Antibody replacements at the surface of an Arabidopsis RNA-binding domain

The binder, an antibody Fv, covers a set of beta strands, their adjoining loops and part of a helix on the double-stranded RNA-binding (DRBM) domain of Arabidopsis thaliana Ribonuclease 3-like protein 2. All structures here are modeled, and the effects on binding are estimates that no experiment has tested.

Target sequence: HAKTKLNEICLKKKWPKPIYSVEEDRSSVQGKRFVCSAKIKITEEKTLYMKGDEQSKIKKAESSSAYHMIRALRK

Starting design: VH: QVQLVESGGGVVQPGRSLRLSCAASGFTFSSYGMHWVRQTTGKGLEWVAIIGSDGSQKYYADSVKGRLTISRDNSKNTLYLQMNSLRVEDTALYYCARDLYGKGFLADPFDIWGQGTMVTVSS VL: DIQMTQSPSTLSASVGDRVTITCRASQSVLSYLAWYQQKPGKAPNLLIYKASNLQSGVPSRFSGSGSGTEFTLTISSLQPDDFATYYCQQYLSQYTFGQGTRVEIK

Numbering is sequential along each chain and follows no antibody scheme. Binder residues are marked VH or VL. Initially, CDR-H3 meets target Glu23, Val35 and Lys51, CDR-H2 reaches target Lys39, and VL covers target Tyr49 through Gly52 and His68. Each trial is compared with the parent, the best design so far.

Trial 1 combines VH p.Leu106Ala and p.Ala107Phe in CDR-H3, for a predicted gain. VH Phe107 keeps the backbone hydrogen bond to target Lys51 and adds packing against target Tyr49. The smaller VH Ala106 gives up target Val35, and VH positions 105 and 106 lose their backbone bonds to target Glu23. Aromatic packing may outweigh these losses, though neither replacement is isolated. Both are carried forward.

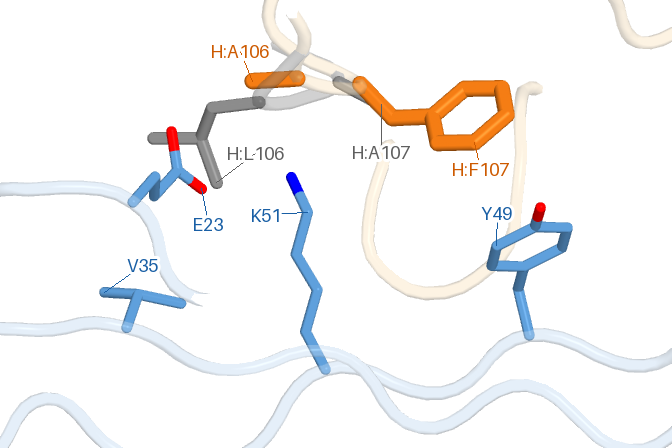
VH p.Leu106Ala and p.Ala107Phe beside target Glu23, Val35, Tyr49 and Lys51, with old side chains gray, new ones orange and target residues blue. In every panel, a dashed line is a polar contact in that particular model; the text counts only contacts that most of the models share.

Trial 2, VL p.Tyr32Arg in CDR-L1 with p.Tyr91Lys in CDR-L3, ranks far lower. In the parent, both tyrosines contact target Lys51, and VL Tyr32 also meets target Val35 and Gly52. The variant cannot be placed reliably, so repulsion between its new positive charges and target Lys51 is only a plausible explanation.

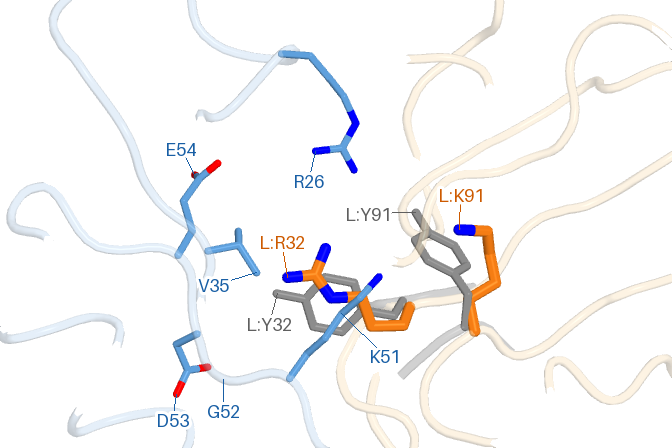
VL p.Tyr32Arg and p.Tyr91Lys, overlaid on the parent's pose, near target Val35, Lys51 and Gly52.

Trial 3 pairs VH p.Tyr59Lys in CDR-H2 with VL p.Gln94Asn in CDR-L3 and is predicted to be strongly deleterious. The parent's VH Tyr59 packs against and hydrogen-bonds to target Lys39, while VL Gln94 only grazes target Tyr49. Setting one lysine beside another may be costly, but the new pose is too uncertain to interpret.

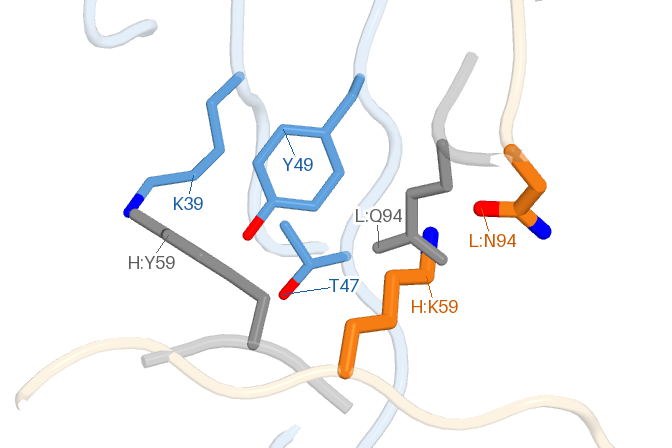
VH p.Tyr59Lys and VL p.Gln94Asn with target Lys39, Thr47 and Tyr49.

In trial 4, VL p.Leu30Met in CDR-L1 is expected to reduce affinity. Methionine retains target His68 but shifts from target Gly52 to Asp53. Elsewhere, hydrogen bonds rearrange, VH Tyr101 loses target Glu23 and Glu24, and VH Asp99 approaches the like-charged target Glu23. The more flexible side chain may seat the whole Fv less favorably.

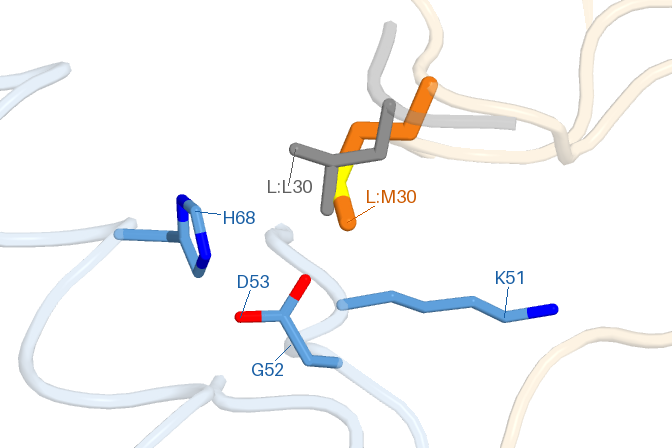
VL p.Leu30Met near target Gly52, Asp53 and His68.

Trial 5 makes VH p.Asp108Glu in CDR-H3 and VL p.Tyr91His, with a large predicted loss. The salt bridge from VH 108 and the backbone bond from VL 91 to target Lys51 both survive, and histidine adds a hydrogen bond to it. VH Tyr101 moves from target Glu23 and Glu24 to Asp25. These contacts do not readily explain so large a loss.

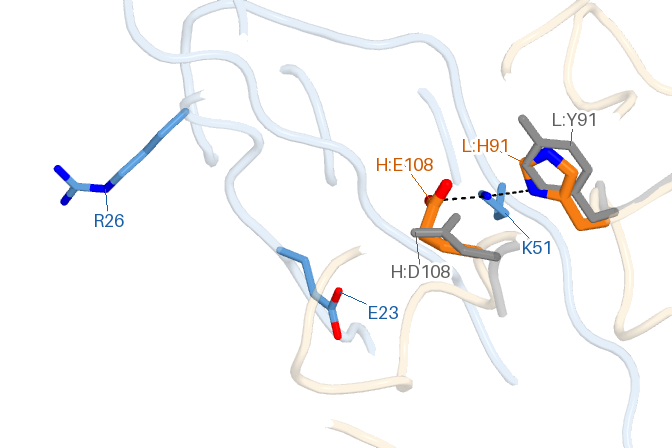
VH p.Asp108Glu and VL p.Tyr91His with target Glu23, Arg26 and Lys51.

Trial 6, VH p.Tyr59Ile alone, is predicted to be beneficial. Isoleucine leaves target Lys39 and rests against target Thr47, whose methyl group may suit a compact hydrophobic partner. VH Gln57 takes over hydrogen bonding to target Lys39, and VL Lys50 gains a salt bridge with target Asp25. This variant becomes the parent.

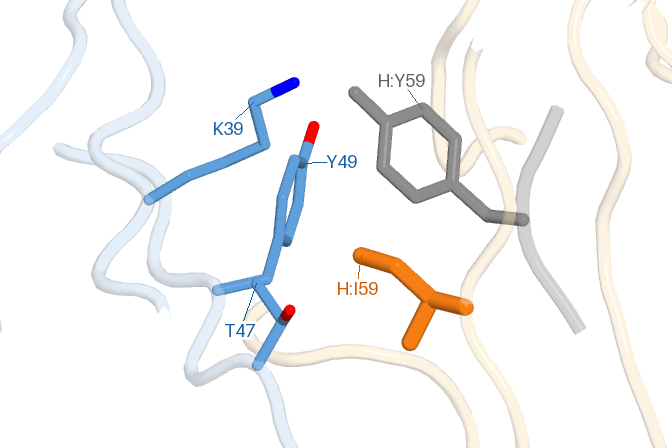
VH p.Tyr59Ile among target Lys39, Thr47 and Tyr49.

With VH p.Ala106Tyr, trial 7 ranks lower. Alanine only brushes target Tyr49, whereas tyrosine lies against target Glu23 and hydrogen-bonds to the backbone of target Val22. The added contacts do not explain the result, though accommodating a bulky ring here may carry a cost.

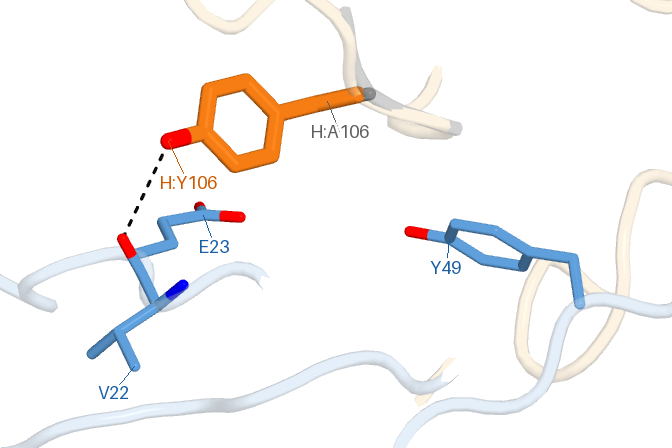
VH p.Ala106Tyr beside target Val22, Glu23 and Tyr49.

Trial 8 joins VL p.Leu30Pro to the framework replacement VL p.Tyr49Phe and gives a predicted loss. Leucine's packing against target Asp53 and His68 dwindles to a marginal contact between proline and Asp53. VL 49 loses its slight contact with target Ser27. The lost leucine packing seems the likelier cause, but the two effects are not separated.

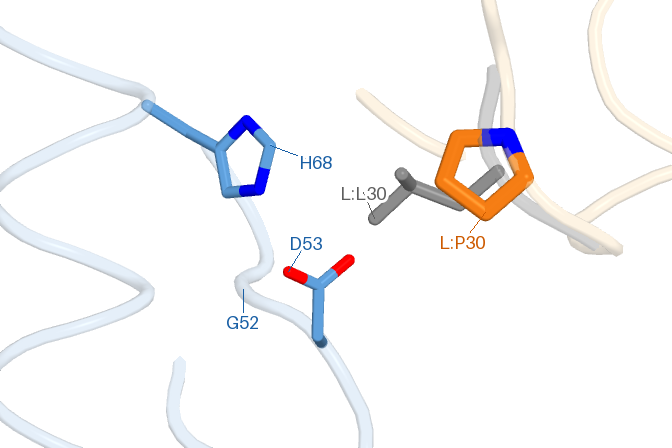
VL p.Leu30Pro with target Gly52, Asp53 and His68.

Trial 9, the reversion VH p.Ile59Tyr with VL p.Leu30Ile, is expected to reduce affinity. Tyrosine returns from target Thr47 to Lys39, and VL Gln94 loses a hydrogen bond to the target Thr47 backbone. VL Ile30 keeps leucine's partners and adds target Gly52. Given trial 6, the reversion could suffice to explain the result, leaving VL Ile30 unresolved.

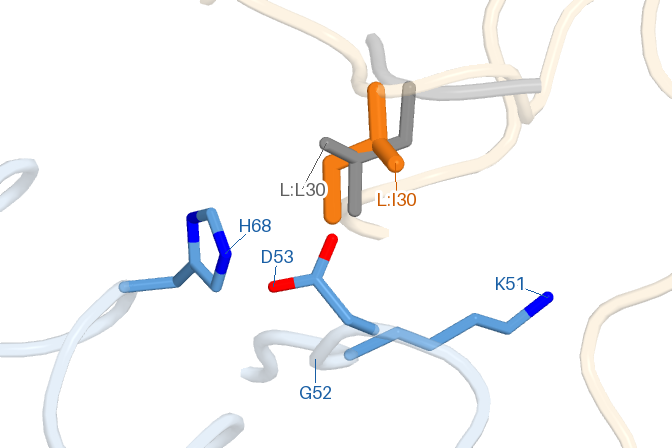
VL p.Leu30Ile near target Gly52, Asp53 and His68.

In trial 10, VL p.Tyr32Phe and p.Tyr91Gly bring a large predicted loss. Phenylalanine still lies against target Val35 and Lys51 but lacks the hydroxyl to bond with the target Gly52 backbone. Glycine preserves the backbone bond to target Lys51, although removing a ring may leave CDR-L3 less well supported. Either replacement could contribute.

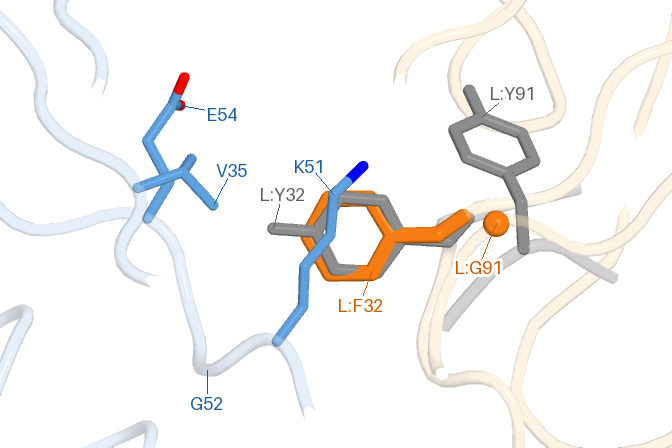
VL p.Tyr32Phe and p.Tyr91Gly with target Val35, Lys51 and Gly52.

Trial 11 introduces VH p.Leu100Tyr and p.Ala106Ser in CDR-H3 and ranks higher. Neither residue at VH 100 contacts the target consistently, and serine adds only a glancing approach to target Glu23 while still skimming Tyr49. The contacts offer no clear explanation, though loop shape may matter. Both replacements enter the parent.

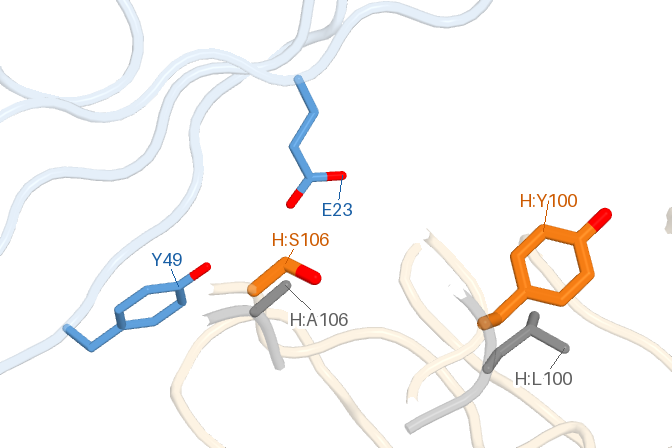
VH p.Leu100Tyr and p.Ala106Ser, shown with target Glu23 and Tyr49.

Trial 12, VH p.Ser106Thr, is predicted to be neutral. Threonine skims target Glu23 and Tyr49 just as serine does, so its extra methyl group apparently finds little to engage. The parent keeps serine.

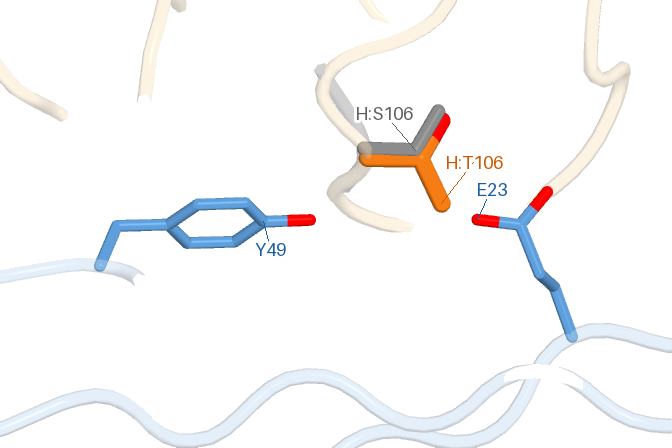
VH p.Ser106Thr beside target Glu23 and Tyr49.

Trial 13 combines VH p.Ser106Tyr with VL p.Leu92Lys in CDR-L3 and is predicted to be deleterious. Tyrosine spreads over target Glu23, Val35 and Lys51. Lysine keeps leucine's contacts with target Met50 and Lys51 and adds a hydrogen bond to target His68. Meanwhile, VH loses contacts with target Lys39, Glu45 and Thr47. The result agrees with trial 7 on tyrosine, so the lysine's own effect remains unclear.

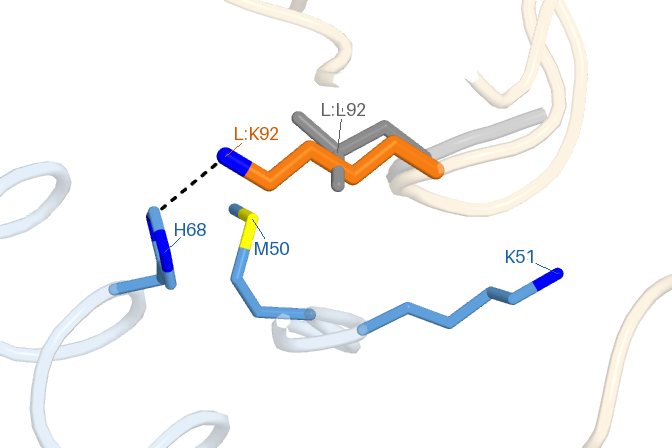
VL p.Leu92Lys with target Met50, Lys51 and His68.

In trial 14, VH p.Ser106Glu and p.Asp108Phe leave predicted affinity about unchanged. Glutamate gains a salt bridge to target Lys39 and hydrogen bonds to target Ser37 and Tyr49, but sits near the like-charged target Glu23. Phenylalanine removes aspartate's similar conflict with Glu23 and trades its salt bridge to target Lys51 for packing. These effects may cancel, and the parent stays.

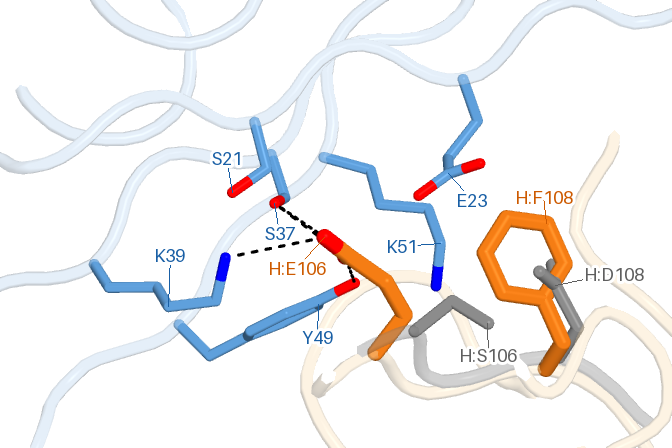
VH p.Ser106Glu and p.Asp108Phe among target Glu23, Ser37, Lys39, Tyr49 and Lys51.

Trial 15, VH p.Asp108Asn with VL p.Leu92Ala, is expected to enhance affinity. Asparagine gives up the salt bridge to target Lys51 but turns the like-charge approach to target Glu23 into a hydrogen bond. VH Phe105 and Ser106 also settle against that glutamate. Alanine sheds leucine's packing against target Met50 and Lys51 while keeping the backbone pairing with Lys51. Charge relief is a plausible cause, although neither replacement is tested alone. Both are kept.

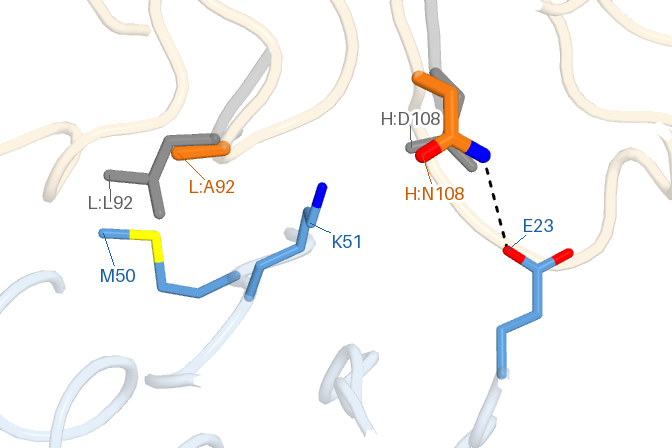
VH p.Asp108Asn and VL p.Leu92Ala with target Glu23, Met50 and Lys51.

The trial 15 design is the best overall, ranking far higher than the start, with a confidently predicted interface. It carries VH p.Tyr59Ile, p.Leu100Tyr, p.Leu106Ser, p.Ala107Phe and p.Asp108Asn, plus VL p.Leu92Ala.

Final design: VH: QVQLVESGGGVVQPGRSLRLSCAASGFTFSSYGMHWVRQTTGKGLEWVAIIGSDGSQKIYADSVKGRLTISRDNSKNTLYLQMNSLRVEDTALYYCARDYYGKGFSFNPFDIWGQGTMVTVSS VL: DIQMTQSPSTLSASVGDRVTITCRASQSVLSYLAWYQQKPGKAPNLLIYKASNLQSGVPSRFSGSGSGTEFTLTISSLQPDDFATYYCQQYASQYTFGQGTRVEIK

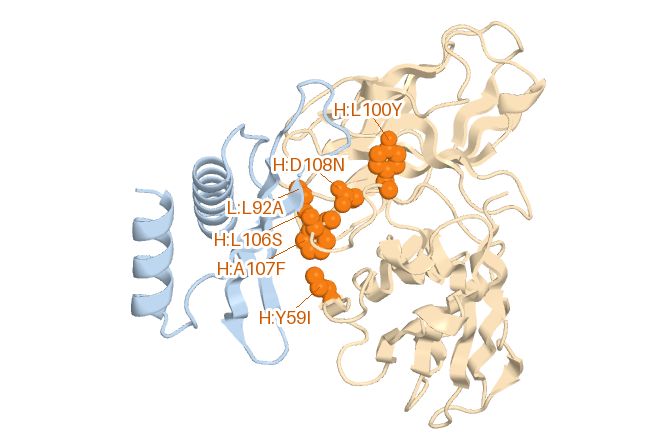
The final complex, with the target pale blue, the binder pale orange and side chains that differ from the start as orange spheres.

The predictions favor a binder that holds the target's Tyr49 to Gly52 stretch through backbone hydrogen bonds and hydrophobic packing. That means an aromatic ring at VH 107, isoleucine at VH 59, leucine at VL 30 against target His68, and tyrosines retained at VL 32 and 91, although those two are only replaced in combinations. VL 92 pairs with target Lys51 through its backbone and can be small.

Along target Glu23 to Arg26, the preferred model has VH Tyr101 lying across the surface, a small hydroxyl side chain at VH 106 and a neutral amide at VH 108. The predictions argue against tyrosine at VH 106, methionine at VL 30 and, less certainly, proline at VL 30 or positive charges at VL 32, VL 91 and VH 59, near the target's lysines. Extra contacts alone are a poor guide to predicted affinity on this surface.